Mutating a nanobody against an ArsR-type protein

The target was an HTH arsR-type domain-containing protein from Bacillales, or possibly one domain of it.

Target sequence: MELIQTMSEHFKLLGDKSRLTILALLREKELCVCDIVEILQMSQPSISQHLRKLKDAGLVSETRKKQWIYYSLNIGDKPHIQTVLEHIPSLKSKLDELENNKDRCC

Starting nanobody, numbered sequentially along the chain: EVQLVESGGGLVQPGRSLTLSCAASGFTVRWYYVGWYRQAPGKQRELVAAIFGSSIKYADSVKGRFTISRDNAKNSIYLQMNSLRPEDTALYYCARSNTASYENPDVWGQGTQVTVSS

Predicted structure:
Amino acid sequence: MELIQTMSEHFKLLGDKSRLTILALLREKELCVCDIVEILQMSQPSISQHLRKLKDAGLVSETRKKQWIYYSLNIGDKPHIQTVLEHIPSLKSKLDELENNKDRCC
Amino acid sequence: EVQLVESGGGLVQPGRSLTLSCAASGFTVRWYYVGWYRQAPGKQRELVAAIFGSSIKYADSVKGRFTISRDNAKNSIYLQMNSLRPEDTALYYCARSNTASYENPDVWGQGTQVTVSS
Repeated sequence: MELIQTMSEHFKLLGDKSRLTILALLREKELCVCDIVEILQMSQPSISQHLRKLKDAGLVSETRKKQWIYYSLNIGDKPHIQTVLEHIPSLKSKLDELENNKDRCC
Repeated sequence: EVQLVESGGGLVQPGRSLTLSCAASGFTVRWYYVGWYRQAPGKQRELVAAIFGSSIKYADSVKGRFTISRDNAKNSIYLQMNSLRPEDTALYYCARSNTASYENPDVWGQGTQVTVSS
């Protein structure tokens, strides 16, 4: 029954449009908070709160690179999350738009 | 059982090309950071190339000569090595990491030897 409770908690987190979008973006590459802010057009405190919830549940990991904190997926051992994300179309075009912006903060 | 199996190494002359292959089993390469590392005799193991999603990283010494690719359907990664030089001689390993830190892979292959000499 521990697996059902863990999966239930994960699906609760995925039931938020912003958090699901963040996870889908991270399929392509690690991103810093300001990258996610730019793509989702939400406030940085709101994005940071979502990332905190995802991190606390073990769905993302932080890595410090110089002065920046990057977030990456941590779902290699979570087939239920992998399955959900496989149904979401690629968001690569939004990441390509970000990479073409020379004024990126990270 | 989680496994990485490299192939394609050999003896080649300078200036020639080789393609290395790495077949993964027991896990799906799409959801992990996977890459190629090499260790020359008497040297430390170093990153050659790594891939996750659309993100690719190369060591400076191989940029423009080597190309990493991933085939999710075959659960495999590849390293196309062009314009080989004697200093590329090394044991080449395929490895995976569950995070963006390429310095601490958690699963390694056995390695395939690449020797570049006249």

Every structure and binding outcome here is a computed prediction, not a measurement.

Round 1 tried G53V in the binder's CDR2. With it in place, predicted binding fell. Gly53 had only grazed the target's Arg27 and Glu28, and the valine variant could not be placed reliably on the target. Glycine fits tight spaces and allows unusual backbone angles, and a branched side chain may have cost either advantage. The starting design remained the running best.

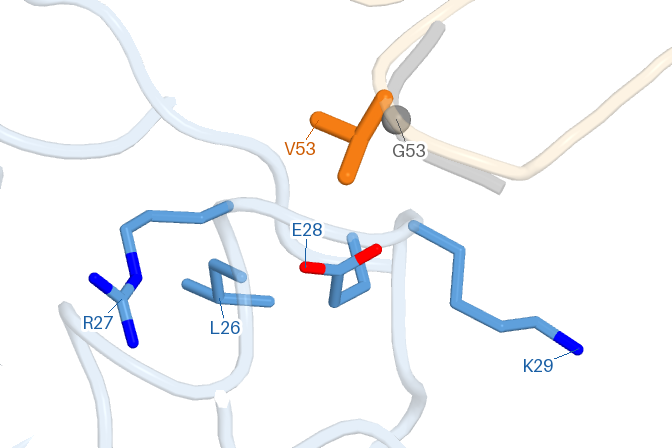
G53V laid onto the earlier pose near target Arg27 and Glu28, with the old side chain gray, the new one orange and target residues blue. Here and below, any dashes link polar atoms that lie close in one sampled model; only those that persist from model to model count as bonds in the text.

The round 2 variant, with W31F, G53E and A100Q, was predicted to bind far worse and was dropped. In CDR1, Trp31 had rested against the target's Arg27, Leu73, Ile75, Gln82, Leu85 and Glu86. Phenylalanine may be too small to cover that patch, but with three mutations and no dependable model of the complex, the blame could not be assigned.

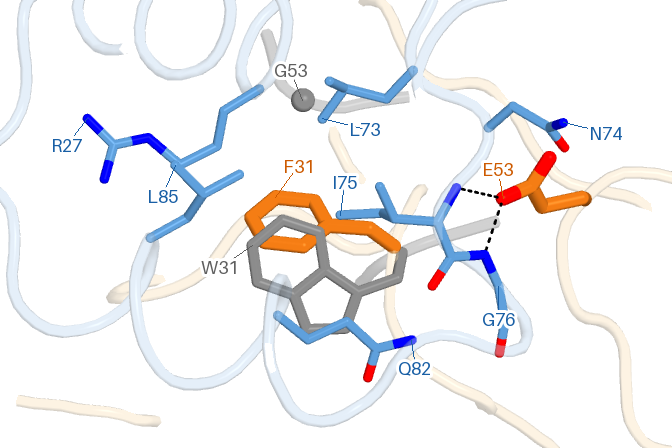
W31F and G53E, with target residues including Arg27, Leu73, Ile75 and Leu85.

Round 3 examined T28K, N98K and S101Q. Modelled binding was enhanced, and this variant became the running best. In CDR3, Asn98 had only brushed the target's Asn74, whereas Lys98 formed a salt bridge with target Asp77, despite the like charge of target Lys78 nearby. The binder's Lys28 came within light reach of target Gln82 and Glu86, as did its Gln101 with target Glu62 and Thr63. Elsewhere, binder Tyr33 gained a hydrogen bond to the target's Leu73 backbone, and binder Thr99 settled against target Ser61. The salt bridge plausibly helped, though no mutation was tested alone.

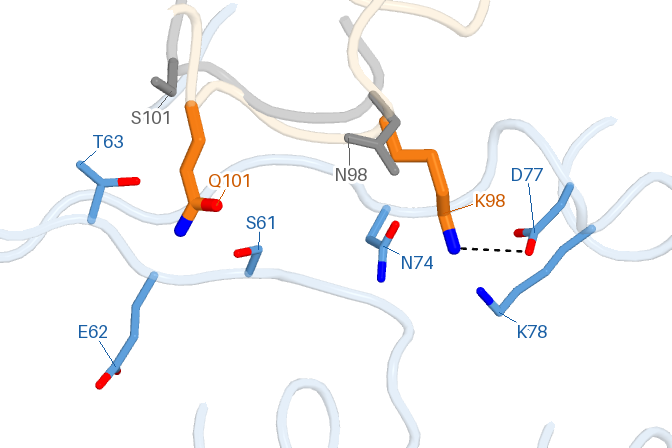
N98K and S101Q, with target residues including Glu62, Thr63, Asp77 and Lys78.

Bearing S54A in round 4, the binder was expected to hold the target less strongly, so serine stayed. Ser54 had hydrogen-bonded to the target's Glu28 in several ways, and alanine kept only the link between backbones. The binder's Tyr33 also lost its bond to target Leu73, and its Ser55 came away from target Lys29. The serine hydroxyl probably helped to seat this loop.

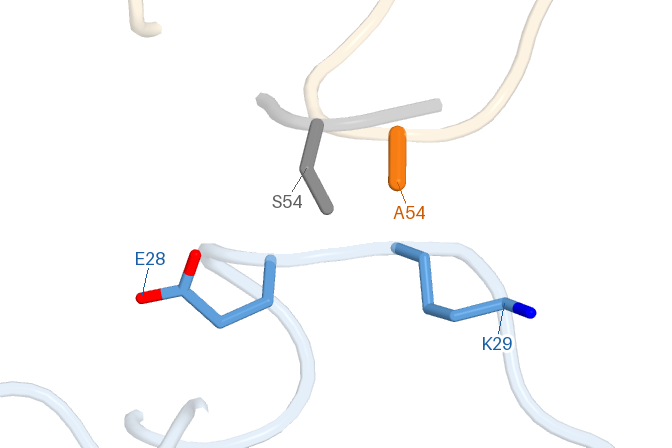
S54A beside target Glu28 and Lys29.

Carrying W31H, Y32S and F52Q in round 5, the binder was predicted to bind far worse than the running best. Trp31 had covered the patch around target Ile75, while binder Tyr32 lay on target Gly76 and binder Phe52 on target Leu73. No convincing complex emerged, perhaps because smaller, more polar side chains offered too little surface to bury.

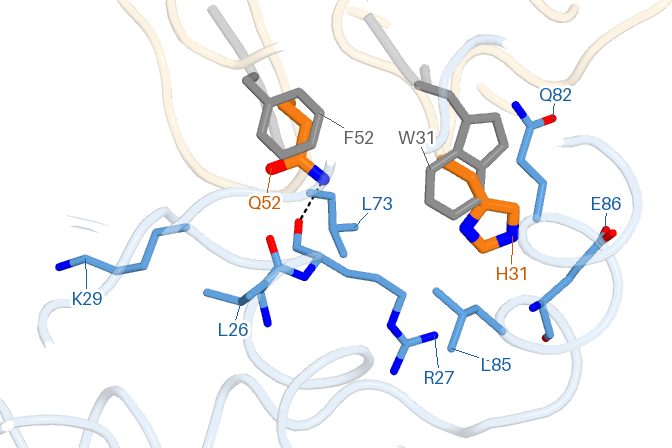
W31H and F52Q, with target residues including Arg27, Leu73 and Glu86.

Round 6 combined F52L, G53H and S54E, and the computed call was that binding went sharply down. The variant's position on the target was uncertain. Ser54 had bonded to the target's Glu28, where a second glutamate might be repelled, and histidine might have crowded the neighbouring glycine site. Neither effect could be separated from the loss of the phenylalanine ring.

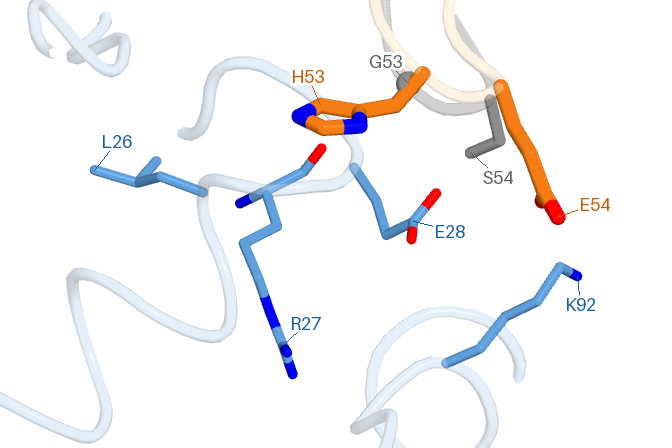
G53H and S54E laid onto the earlier pose near target Arg27, Glu28 and Lys92.

With Y33I and A100Y in place for round 7, predicted binding fell. Binder Tyr33 had leaned on the target's Ser72 and bonded to its Leu73 backbone, but isoleucine made no lasting contact. Tyr100, replacing a loosely engaged alanine, packed against both of those target residues. Meanwhile binder Phe52 shifted from target Leu73 to Arg27, and binder Lys98 lost its salt bridge. The new packing apparently did not repay the losses.

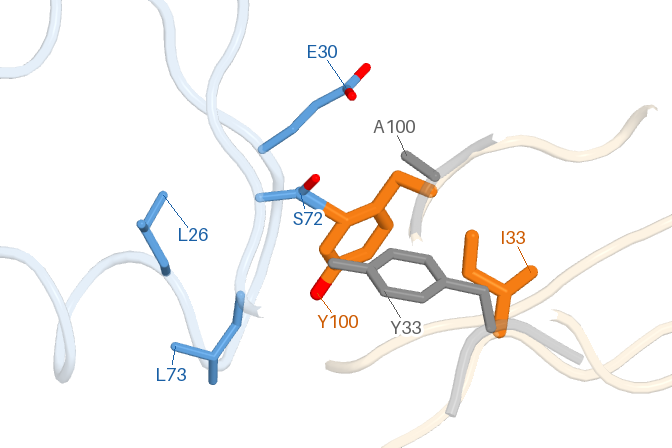
A100Y and Y33I near target Glu30, Ser72 and Leu73.

The Y32K variant of round 8 was modelled as a far weaker binder and was discarded. Tyr32 had covered the target's Gly76 and hydrogen-bonded to its backbone, while lysine yielded no trustworthy arrangement. A long, flexible, charged side chain may be poorly suited to sitting so close against the target's main chain.

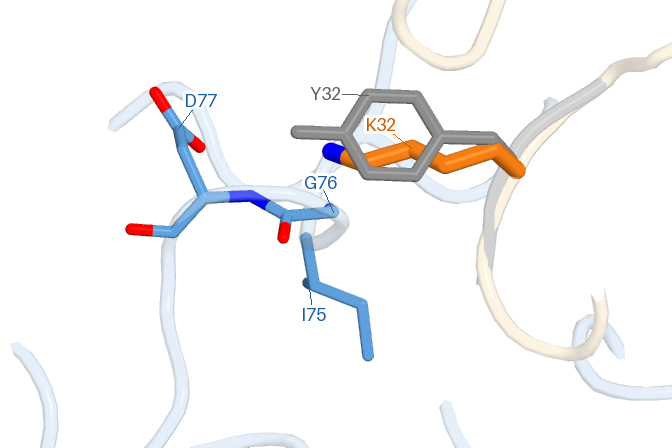
Y32K laid onto the earlier pose near target Ile75, Gly76 and Asp77.

Round 9 examined Y33F, G53N and S55K. Predicted binding was greatly diminished, and the new contacts could not be established. Phenylalanine lacks the hydroxyl with which binder Tyr33 could bond to target Leu73. Binder Ser55 had sat against target Lys29, an unwelcoming neighbour for another lysine. Either change, or the loss of the glycine, could have contributed.

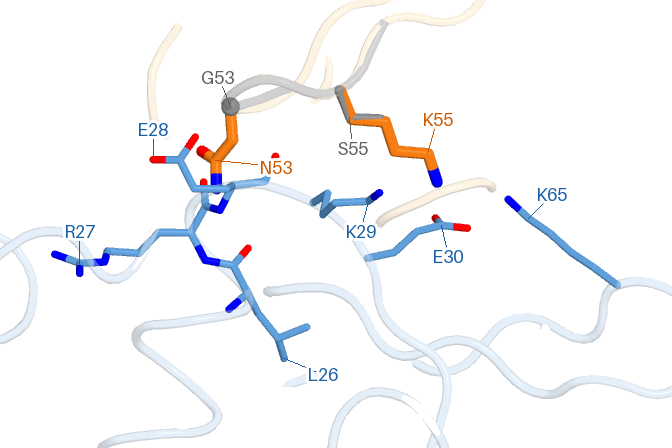
G53N and S55K laid onto the earlier pose near target Glu28, Lys29 and Lys65.

Bearing W31Q, Y33W and F52G in round 10, the binder was expected to bind far less strongly. It found no clear place on the target. Two rings that had pressed on the target around Ile75 and Leu73 were gone, and a larger ring at binder position 33 evidently did not compensate.

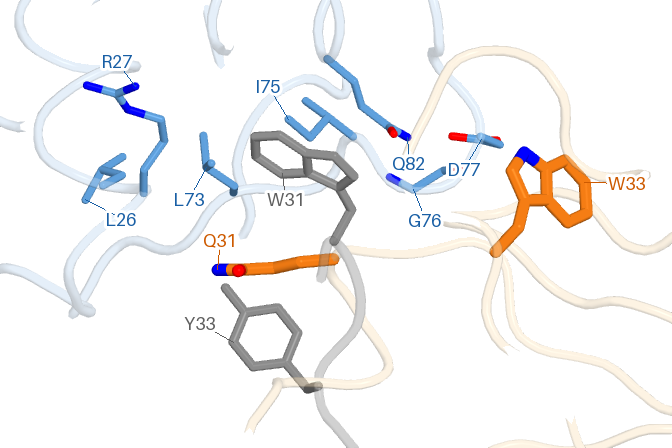
W31Q and Y33W, with target residues including Arg27, Leu73 and Ile75.

Carrying Q101D and P105L in CDR3, the round 11 binder was predicted to bind better than the running best, and replaced it. Gln101 had skimmed the target's Glu62 and Thr63, and aspartate skimmed only Thr63. Binder position 105 made no regular contact before or after. The binder's Lys98 was no longer close to target Lys78, which may have eased repulsion, although its Thr99 lost packing against target Ser61 and Asn74. The contacts did not clearly explain the gain.

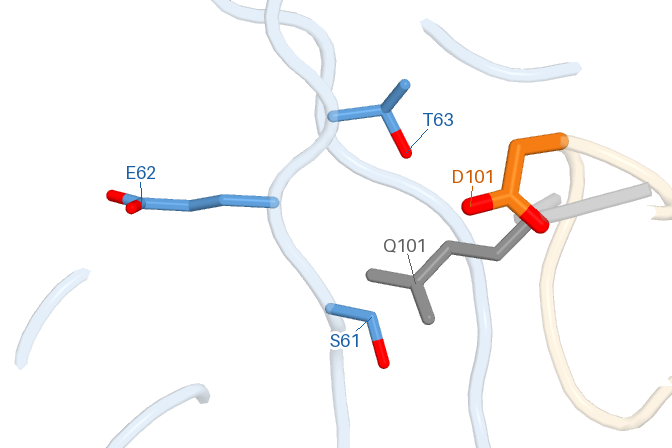
Q101D beside target Ser61, Glu62 and Thr63.

For S54F and D101Y in round 12, the prediction was that binding went steeply down. Phe54 lay against the target's Glu28 and Lys92, and Tyr101 met target Thr63 and Lys65 while bonding to the target's Arg64 backbone. However, binder position 54 kept only its backbone-to-backbone hydrogen bond with Glu28, and binder Tyr33 lost its bond to target Leu73. These losses echoed S54A, suggesting that well-placed hydrogen bonds mattered more here than added surface.

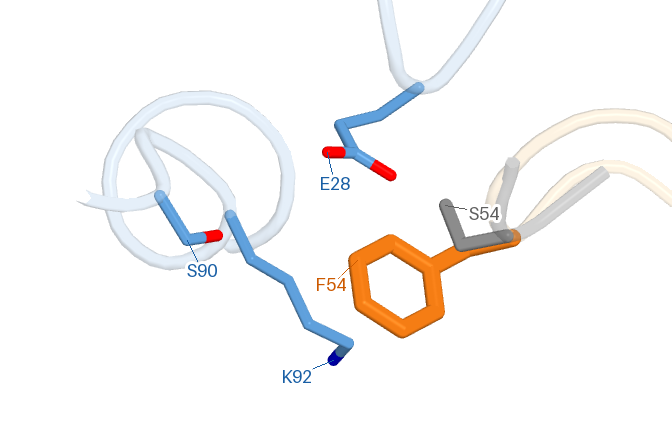
S54F near target Glu28, Ser90 and Lys92.

With Y32N in place for round 13, predicted binding rose greatly, and the variant became the running best. Asn32 sat against the target's Gly76 and hydrogen-bonded to its backbone, just as tyrosine had, so the contacts alone did not account for the gain. A compact amide may make that bond while letting the two proteins fit together more comfortably.

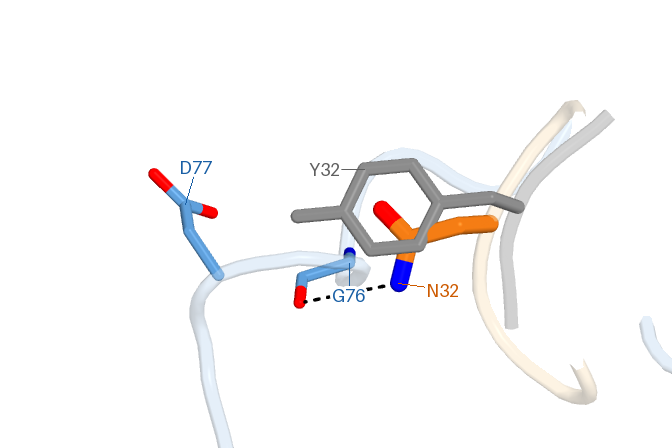
Y32N beside target Gly76 and Asp77.

The round 14 variant, with R30K and S54Q, was computed to bind worse and was set aside. Binder position 30 traded a hydrogen bond to the target's Arg27 backbone for a salt bridge with target Glu86. Gln54 added packing against target Glu28 and Lys92 but retained only part of serine's hydrogen bonding. Either exchange could have been the costly one.

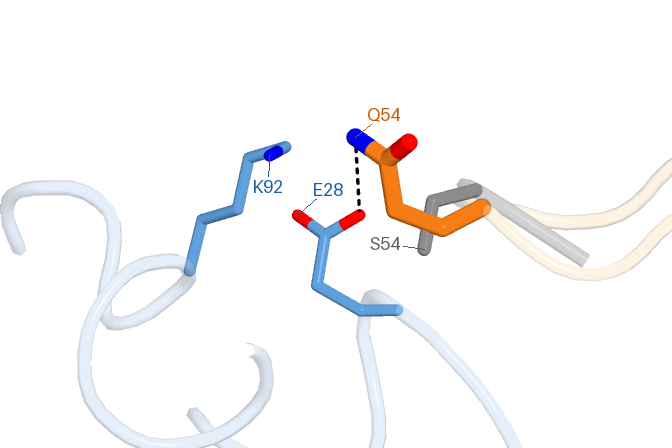
S54Q near target Glu28 and Lys92.

Round 15 examined N32I, which greatly diminished modelled binding. Isoleucine lost the hydrogen bond to the target's Gly76 and hardly reached that residue at all. Since it is also much shorter than tyrosine, the advantage of asparagine probably depended on polarity and shape as well as size.

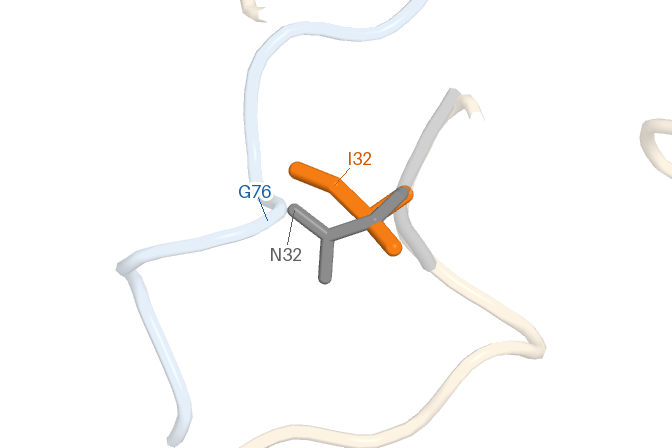
N32I beside target Gly76.

Bearing W31Y in round 16, the binder was predicted to bind less strongly. Like tryptophan, tyrosine packed against the target's Arg27, Ile75, Gln82 and Glu86 and hydrogen-bonded to Glu86, but it missed target Leu73 and Leu85. Among other shifts, binder Arg30 lost its bond to the target's Arg27 backbone and lay near that residue's positive charge. The broader tryptophan ring seemed necessary to reach both leucines.

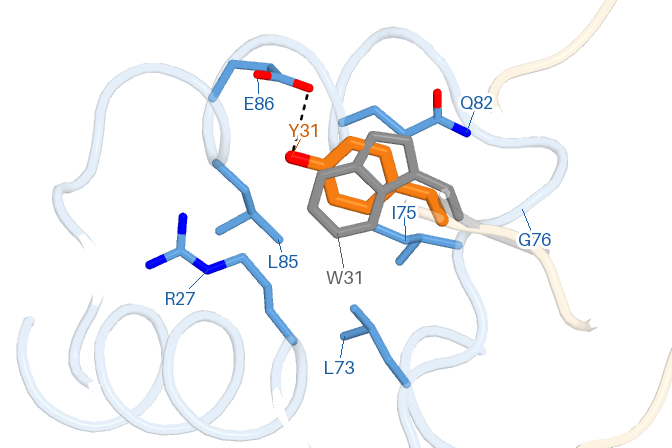
W31Y, with target residues including Arg27, Leu73, Leu85 and Glu86.

Round 17 applied G53V to the newer background. Carrying it, the binder was expected to bind far worse than the running best. Valine pressed on the target's Arg27, which glycine had only grazed. Binder Trp31 lost contact with target Leu73, and binder Arg30 left the Arg27 backbone to pair with target Glu86, while binder Lys28 lost its own salt bridge there. Added bulk in CDR2 appeared to disturb the fit of CDR1.

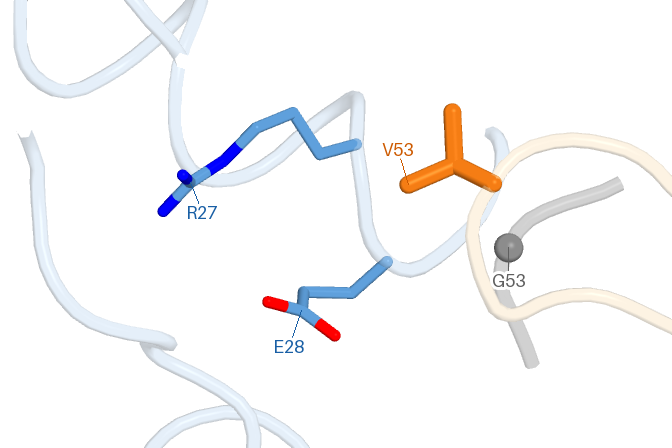
G53V beside target Arg27 and Glu28.

Round 18 brought W31N, Y33E and G53D, and the call was a large drop in predicted binding. No reliable complex was obtained. The mutations removed the binder's broad Trp31 contact and the tyrosine that bonded to target Leu73, and may also have set a negative charge beside target Glu28.

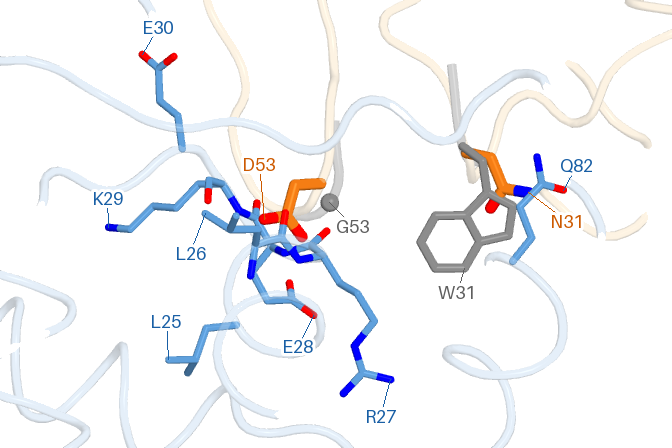
W31N and G53D laid onto the earlier pose near target Arg27, Glu28 and Gln82.

With G53H, S54H and A100L in place for round 19, predicted binding fell heavily, and the binding geometry was left unresolved. Ala100 had been only lightly engaged with the target's Glu30 and Ser72. Given the earlier single mutations, crowding and lost hydrogen bonds near target Glu28 seemed the likelier causes.

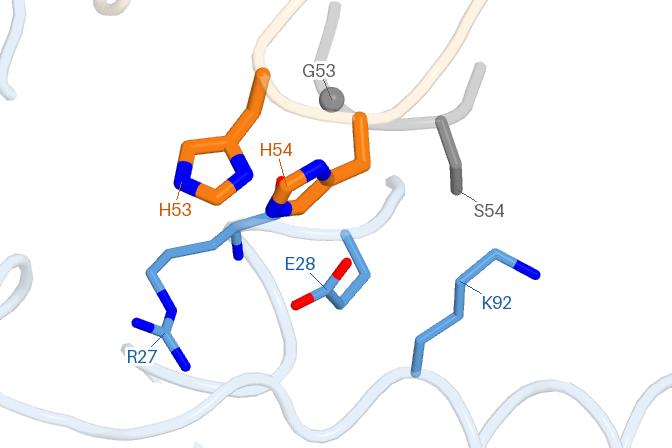
S54H and G53H near target Arg27, Glu28 and Lys92.

The best design overall came from round 13 and carried T28K, Y32N, N98K, S101D and P105L relative to the start. It was predicted to bind far better than the starting nanobody, with a confidently modelled interface.

Final sequence: EVQLVESGGGLVQPGRSLTLSCAASGFKVRWNYVGWYRQAPGKQRELVAAIFGSSIKYADSVKGRFTISRDNAKNSIYLQMNSLRPEDTALYYCARSKTADYENLDVWGQGTQVTVSS

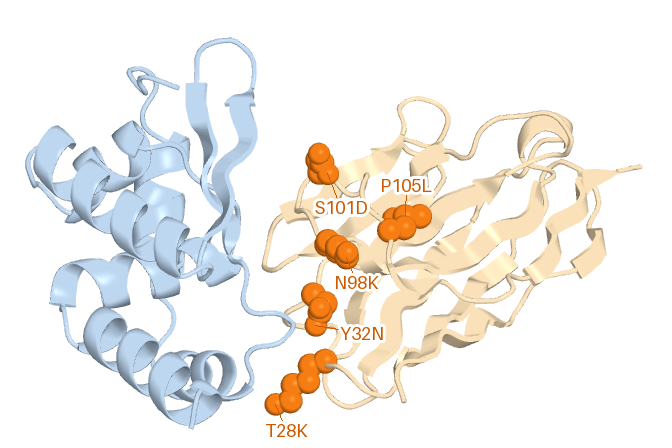
The whole final complex, with the target pale blue, the binder pale orange and side chains that differ from the start as orange spheres.

Against this target, the predictions favored an interface carried by CDR1 and CDR2. Binder position 31 did best with tryptophan, spanning the target's Leu73, Ile75 and Leu85 and bonding to its Glu86. Position 32 preferred a compact, neutral amide against the target's Gly76 backbone, with asparagine well ahead of tyrosine and both lysine and isoleucine faring poorly. In CDR2, the predictions favored glycine at 53 and a small hydroxyl side chain at 54 to engage target Glu28.

The evidence was less direct for positions changed only in groups. In the final model, the binder's aromatic Tyr33 and Phe52 met target Leu73, its Ser55 lay along target Glu28 and Lys29, its Arg30 bonded to the target's Arg27 backbone, and its Lys28 paired with target Glu86. The retained CDR3 mutations accompanied predicted gains but made no firm contacts in that model, not even the earlier salt bridge to target Asp77.

The predictions argued against shrinking the binder's Trp31, adding a side chain at its position 53, or giving up hydrogen bonds to target Glu28, Leu73 and Gly76 in exchange for bulk.